Fitting a minibinder to a bacterial DUF493 protein

This site asked a binder to handle two kinds of chemistry at once. Leucines and other greasy side chains needed shelter from water, while nearby lysines and an arginine carried charges that would be costly to bury without a partner. The target was a bacterial DUF493 domain-containing protein, and the binder was a helical minibinder of 94 residues.

Target sequence: MDFTKLQNLLDEQVNWPEHYQFKFVVKSEKKMQVLELLDEHHVSEKLSRNGKYTSITSKKLLHSSDEVIQVYEKMSKIEGVISL

Starting binder: QLSLLEQARIRFSEFLKEFAKKFAEDEDDPEGFKKAASEAADKIAKIEDPDEFVKAAASSLAKFFGLDGDGIISEEDIDNFLNHPDIFFYLLAQ

Predicted structure:
């Protein structure tokens, strides 16, 4: 995954520091793999209607686009994570 | 070559259809669920206006995740996507 374009978009559109929000959807059985990467984030979870998927929303005060990219890069290594 | 919006339209259609396959086994009517998602994906893929596309894409995800009340895609999420549509298009294109 090429994050250069995303980093440029972030730096053009976001005024750092910013309380940046991430949203991920993952099979509920794998949610801990996502949660482990969100240490020090404020996290909330929601189950899908049937409980098979978990939506994870996180917020943290971030100081640069590099910090956002680091999160997406780590998430890209988990199979089946949908990043929004 | 292709704009981020054009890439997002192509990838969102594929994403919504694949998503529906993943969720269909948990629905009372799996074939109806997949059909509804495919029809929404095809309709949304034809939206040329960027703001209309973001709203339609987010609403479809909310609908298929069961957004009644506190679903997976909130109104706040939609507002965030509308404030930064190019980022939303980039993520969908991945």
């Amino acid at each position: 995954m090429d994050f250069t374009k995303l980093q440029n978009l972030l730096d053009e559109q976001v005024n750092w520091p910013e309380h940046y929000q991430f949203k991920f959807v993952v099979k509920s059985e794998k949610k801990m793999q996502v949660l482990e990467l969100l240490d020090e984030h404020h996290v909330s979870e929601k189950l899908s209607r049937n409980g098979k998927y978990t939506s994870i929303t996180s917020k943290k005060l971030l100081h640069s686009s590099d910090e956002v990219i680091q999160v997406y890069e780590k998430m890209s290594k988990i199979e089946g994570v949908i990043s929004l | 070559q292709l704009s981020l919006l054009e890439q997002a339209r192509i990838r969102f259609s594929e994403f919504l259809k694949e998503f529906a396959k993943k969720f269909a086994e948990d629905e009372d009517d799996p074939e109806g669920f997949k059909k509804a998602a495919s029809e929404a994906a095809d309709k949304i893929a034809k939206i040329e206006d960027p703001d209309e596309f973001v709203k339609a894409a987010a609403s479809s995800l909310a609908k298929f995740f069961g957004l009644d009340g506190d679903g997976i895609i909130s109104e706040e999420d939609i507002d965030n996507f509308l404030n930064h549509p190019d980022i939303f298009f980039y993520l969908l294109a991945q």

All structures and outcomes here were computed, and none came from an assay. Each trial changed the best binder so far, the incumbent, and was compared with it.

Trial 1 examined Phe23Asp/Phe81Met, and the result was a predicted gain. In the binder's first helix, Phe23 had rested against target Tyr53. Aspartate hydrogen-bonded to that tyrosine and formed a salt bridge with target Lys52, while Met81 took over the old ring's contact with target Leu84. An acid plausibly suited this basic patch, though neither change was tested alone. Both were kept.

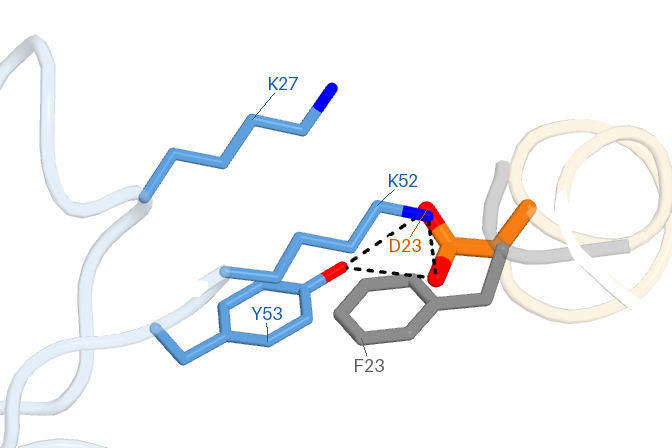
Phe23Asp near target Lys27, Lys52 and Tyr53, with the old binder laid onto the new pose, the old side chain gray, the new one orange and target residues blue. Dashes in these pictures mark polar contacts in a single prediction; the text follows the consensus of the predictions, so the two can differ.

With Gln94Asn in trial 2, modelled binding was preserved. The binder's terminal residue lay against target Met1 with either amide, so the extra methylene seemed dispensable. The incumbent stayed.

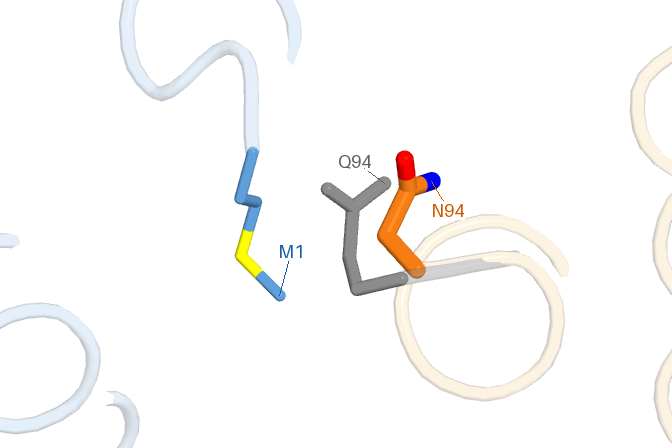
Gln94Asn beside target Met1.

Trial 3, Lys63Arg/Tyr90Phe, was predicted to enhance affinity. Binder position 63 made no lasting target contact either way. In the fifth helix, Tyr90 had hydrogen-bonded to the backbone of target Asp2 and touched target Lys5 and Leu6. Phenylalanine gave up that bond but also reached target Met1 and Leu9. A plain ring may have fitted this partly greasy surface better, although the arginine could have contributed. Both changes were carried forward.

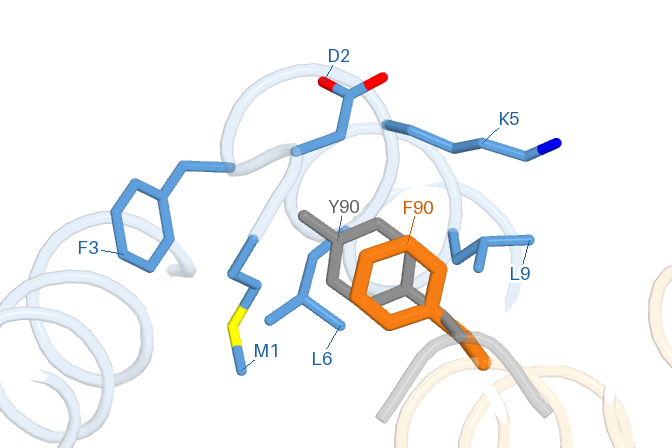
Tyr90Phe among target Met1, Asp2, Phe3, Lys5, Leu6 and Leu9.

Gln94Asn returned in trial 4 and was expected to bind about as tightly as the new incumbent. The contact with target Met1 again survived, and the change was not adopted.

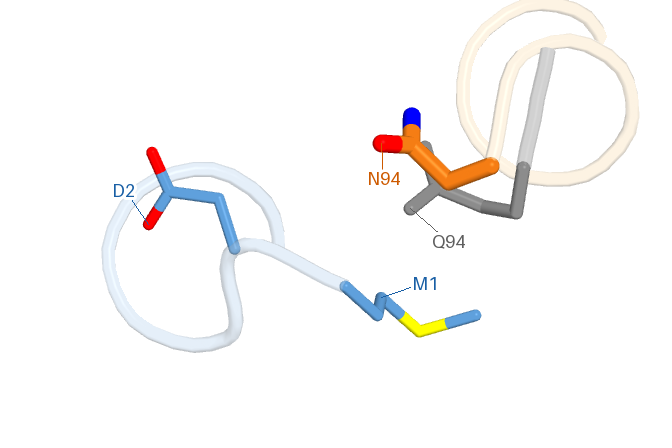
Gln94Asn with target Met1 and Asp2.

In the presence of Ile72Val/Leu91Tyr, in trial 5, predicted binding appeared diminished. Val72, in a binder loop, kept the backbone hydrogen bond to target Lys23 but no longer reached target Ser55. In the fifth helix, Leu91 had nestled against target Tyr72, Ser83 and Leu84. Tyrosine lost Ser83, touched target Leu6 and hydrogen-bonded to target Tyr72. Its bulk or polarity may have fitted poorly, but the blame could not be divided. Both changes were dropped.

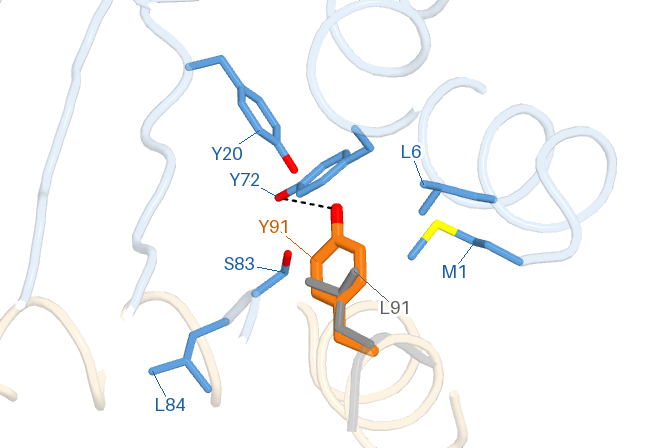
Leu91Tyr among target Met1, Leu6, Tyr20, Tyr72, Ser83 and Leu84.

Trial 6 examined Ile72Ser/Ile73Val, and the result was computed parity. Ser72 only grazed target Lys23 and Lys46, and Val73 lost a faint contact with target Leu84. Binder Leu67 now met target Ser55, perhaps compensating for the smaller loop residues. The incumbent held.

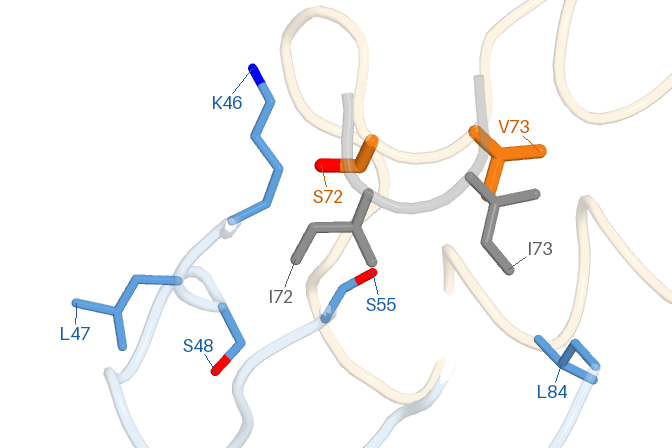
Ile72Ser/Ile73Val near target Lys46, Leu47, Ser48, Ser55 and Leu84.

With Phe19Thr/Phe65Leu/Ile72Pro/Met81Phe in trial 7, modelled binding was enhanced. Thr19 largely withdrew from target Tyr53, while Leu65, in the third helix, kept that contact but let go of target Val25 and Ile82. Pro72 added a backbone hydrogen bond to target Ser55, and the restored Phe81 sat against target Leu84, which methionine had by then only brushed. No single change could claim the credit, and all four entered the incumbent.

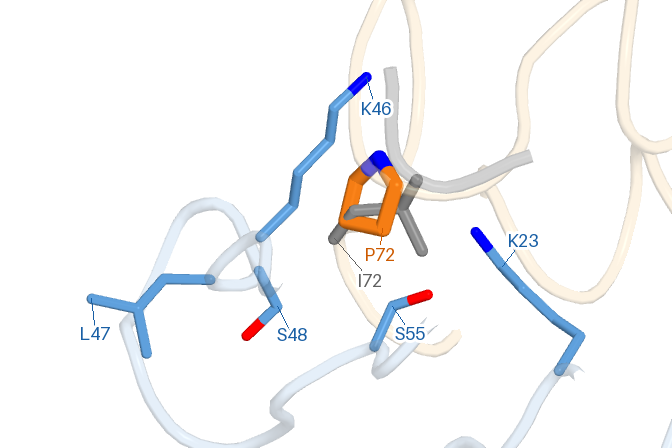
Ile72Pro with target Lys23, Lys46, Leu47, Ser48 and Ser55.

Trial 8, Asn80Ser/Leu91Lys, was predicted to lower affinity. Ser80, in the binder's fourth helix, lost a marginal contact with target Gln21. Lys91 kept leucine's neighbors and added a hydrogen bond to the backbone of target Leu84. Placing a charge in that largely hydrophobic spot may have cost more than the bond repaid. The pair was discarded.

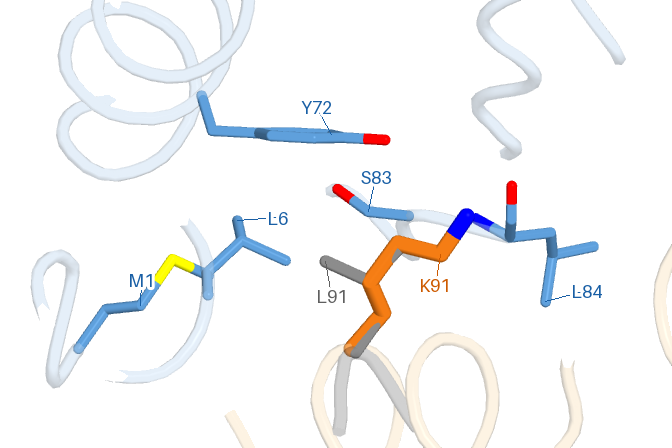
Leu91Lys among target Met1, Leu6, Tyr72, Ser83 and Leu84.

The Leu65Val/Glu76Asp/Asn80Thr/Phe88Trp variant of trial 9 was expected to bind far less tightly than the incumbent. Leu65 had leaned on target Tyr53, and the other three had only skimmed the target. The variant could not be placed with confidence, so there were no new contacts to interpret. Valine and threonine are relatively poor helix formers, but any structural cause remained a guess. Nothing was kept.

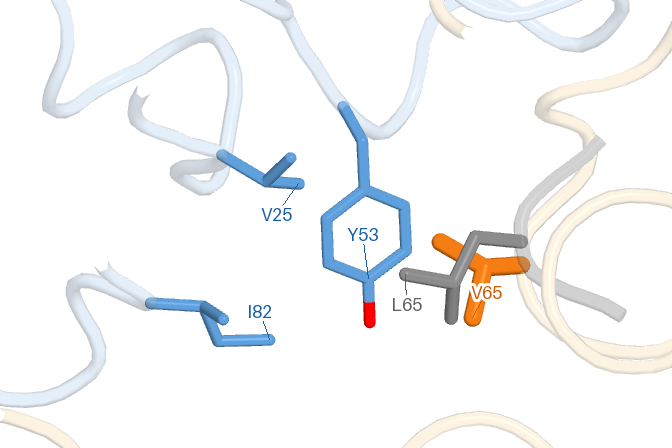
Leu65Val with target Val25, Tyr53 and Ile82.

In the presence of Glu6Asp/Phe15Leu/Asn80Tyr/Gln94Asn, in trial 10, predicted binding appeared unaffected. Binder position 6 stayed off the interface, Leu15 still met target Ile82, and Asn94 still met target Met1. Tyr80 lay against target Gln21 and hydrogen-bonded to its backbone, while binder Leu4 and Ile87 lost contacts with the target's first helix. Gains and losses may have cancelled, and the incumbent remained.

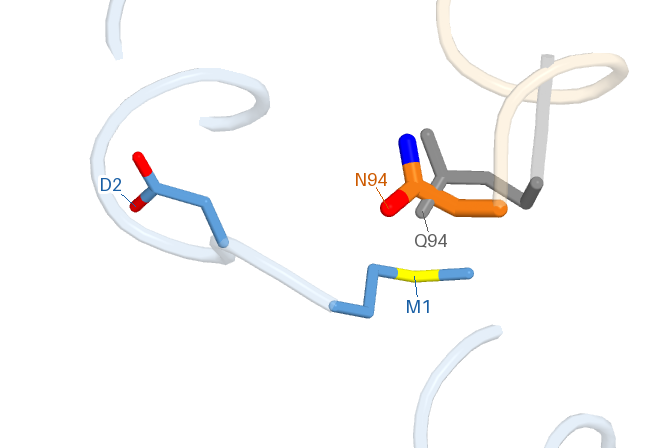
Gln94Asn next to target Met1 and Asp2.

Trial 11 examined Leu92Phe, and the result was a predicted loss. Leucine, in the fifth helix, had hardly reached target Leu84, whereas the ring pressed on both it and target Ile82. Meanwhile binder Leu4, Pro72 and Ile87 each lost contact with a target neighbor, suggesting that the added bulk had nudged the binder out of place. Leucine stayed.

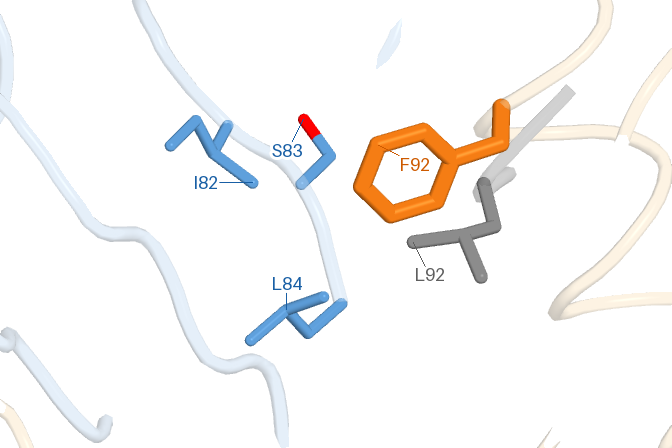
Leu92Phe beside target Ile82, Ser83 and Leu84.

With Asp86Leu in trial 12, modelled binding was greatly diminished. Aspartate, early in the fifth helix, had made only glancing contact with target Leu9 and Gln13. Leucine settled against Leu9, a seemingly good match, while binder Lys22 came close to the like charge of target Lys27. That distant repulsion did not clearly explain so large a drop. The change was rejected.

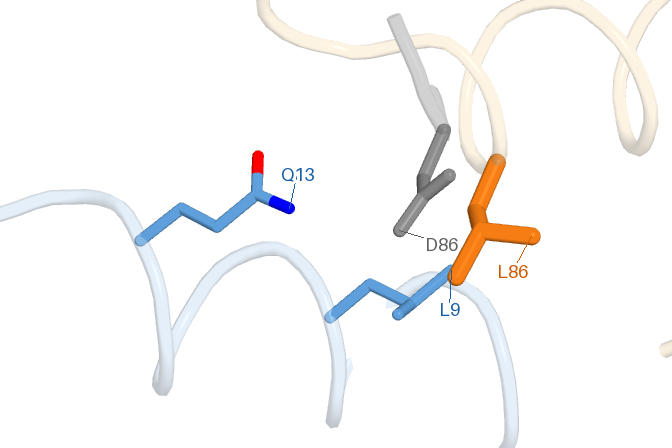
Asp86Leu facing target Leu9 and Gln13.

Trial 13, Asp86Gln, was predicted to enhance affinity. Glutamine also settled against target Leu9, even as binder Leu4 and Phe90 lost touch with it. Since leucine had made the same contact, packing alone could not account for the gain. Perhaps this position suited a side chain that could reach Leu9 while keeping a polar tip in water. Gln86 joined the incumbent.

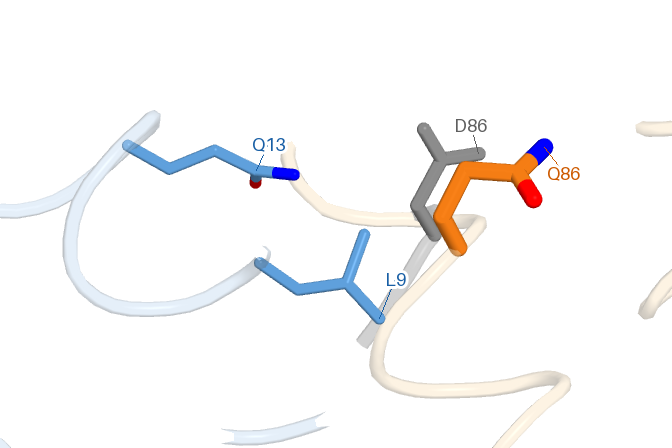
Asp86Gln facing target Leu9 and Gln13.

Asn80Tyr, alone in trial 14, was expected to bind less tightly than the incumbent. Asparagine had brushed target Gln21, and this time tyrosine merely grazed target Tyr20. Binder His84 also lost its hydrogen bond to target Gln13. The ring's grip in trial 10 apparently depended on its context, and Asn80 was retained.

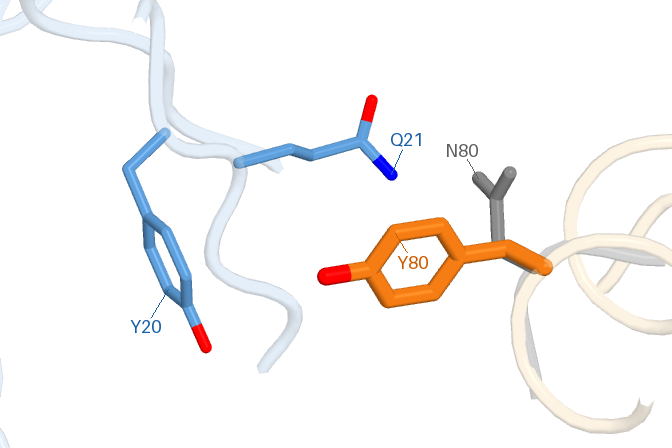
Asn80Tyr near target Tyr20 and Gln21.

In the presence of Glu25Pro, in trial 15, predicted binding appeared diminished. Neither residue made a lasting target contact, and packing elsewhere shifted both ways, so the interface offered no clear explanation. Proline lacks a backbone amide hydrogen and may have distorted the binder's first helix. The change was dropped.

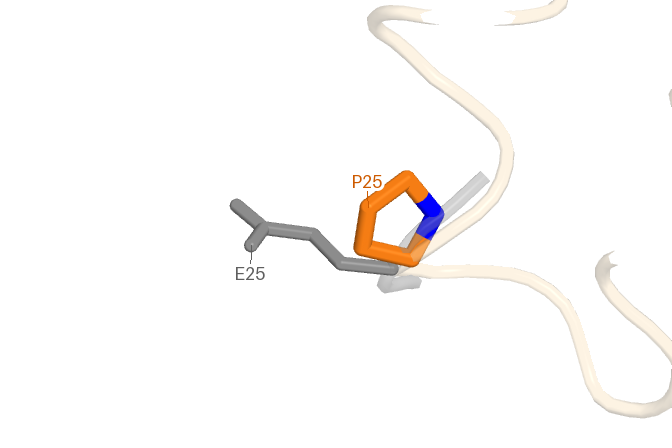
Glu25Pro, with no target residue close enough to be drawn.

Trial 16 examined Asp77Ala, and the result was a large predicted loss. Aspartate, in the fourth helix, had formed a salt bridge with target Lys23. Alanine still touched the lysine but could not balance its charge, and binder Pro72 lost its backbone hydrogen bonds to target Lys23 and Ser55. The salt bridge probably anchored this whole region. Asp77 stayed.

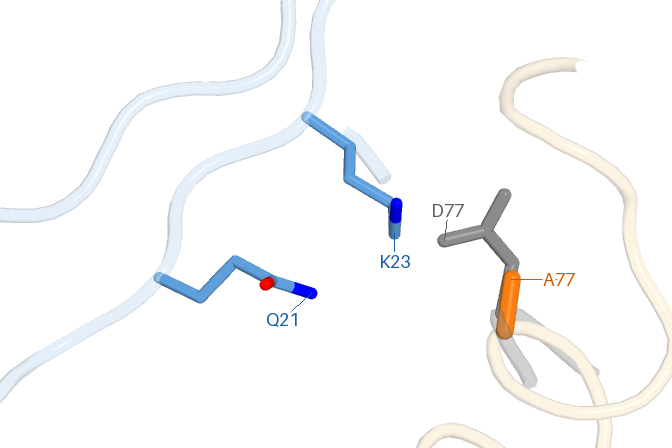
Asp77Ala with target Gln21 and Lys23.

With Pro72Ile in trial 17, modelled binding was enhanced. Isoleucine kept the backbone bond to target Lys23 and the contact with target Lys46, but gave up the bond to target Ser55. Farther away, binder Ile87 reached target Leu6 and binder Phe90 reached target Phe3, so the benefit may have come from a better overall seating. The reversal was kept, a reminder that proline had never been shown to help by itself.

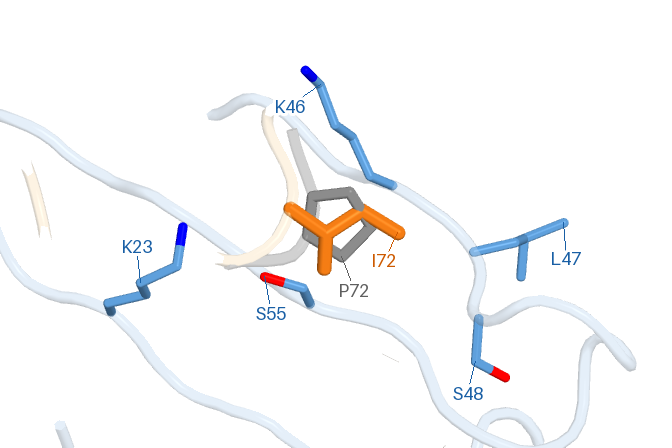
Pro72Ile with target Lys23, Lys46, Leu47, Ser48 and Ser55.

Trial 18, Leu91Lys, was predicted to lower affinity. Lysine again kept the contacts with target Tyr72, Ser83 and Leu84 and bonded to the Leu84 backbone. With no accompanying change, the loss belonged to this position, probably through the cost of partly burying a charge. Leu91 remained.

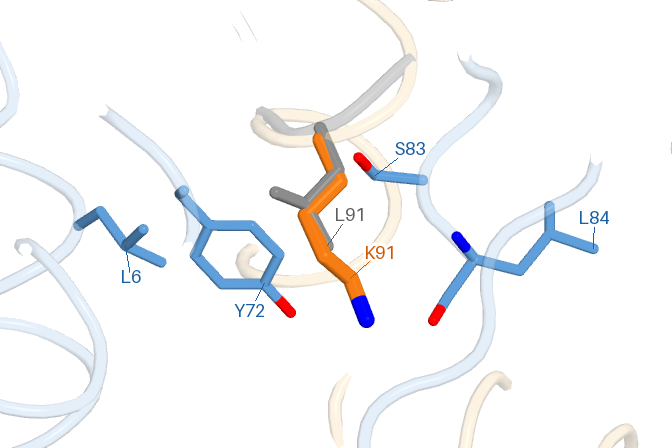
Leu91Lys among target Leu6, Tyr72, Ser83 and Leu84.

The best design was the incumbent from trial 17, predicted to bind far better than the start and with a confidently modelled interface. It carried Phe19Thr/Phe23Asp/Lys63Arg/Phe65Leu/Asp86Gln/Tyr90Phe, positions 72 and 81 having returned to their original residues.

Final binder: QLSLLEQARIRFSEFLKETAKKDAEDEDDPEGFKKAASEAADKIAKIEDPDEFVKAAASSLARFLGLDGDGIISEEDIDNFLNHPQIFFFLLAQ

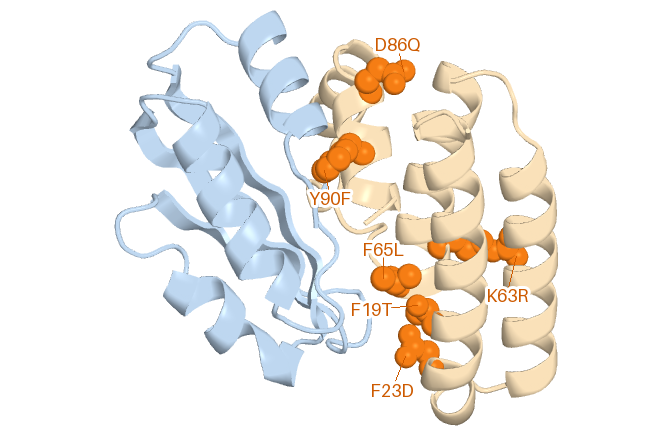
The final complex, with the target pale blue, the binder pale orange and side chains that differ from the start as orange spheres.

For this target, the predictions favored acids opposite the basic residues. Binder Asp77 against target Lys23 had the clearest support. In the final model, binder Asp23 also paired with target Lys27 and Lys52, binder Asp26 with Lys52, and binder Asp68 with target Arg49. The neighboring binder loop held the target through backbone hydrogen bonds, with isoleucine preferred to proline at position 72.

On the greasy side, the predictions favored binder Leu91 against target Tyr72 and Leu84, with Phe81 also on Leu84, and binder Ile87 and Phe90 along the target's first helix. Binder position 86 did best with neutral, polar glutamine, while position 94 accepted either amide. The choices to avoid in the binder were removing the acid at 77, lysine at 91, leucine at 86, proline at 25 and added aromatic bulk at 80 or 92, even where the new side chain offered an extra contact.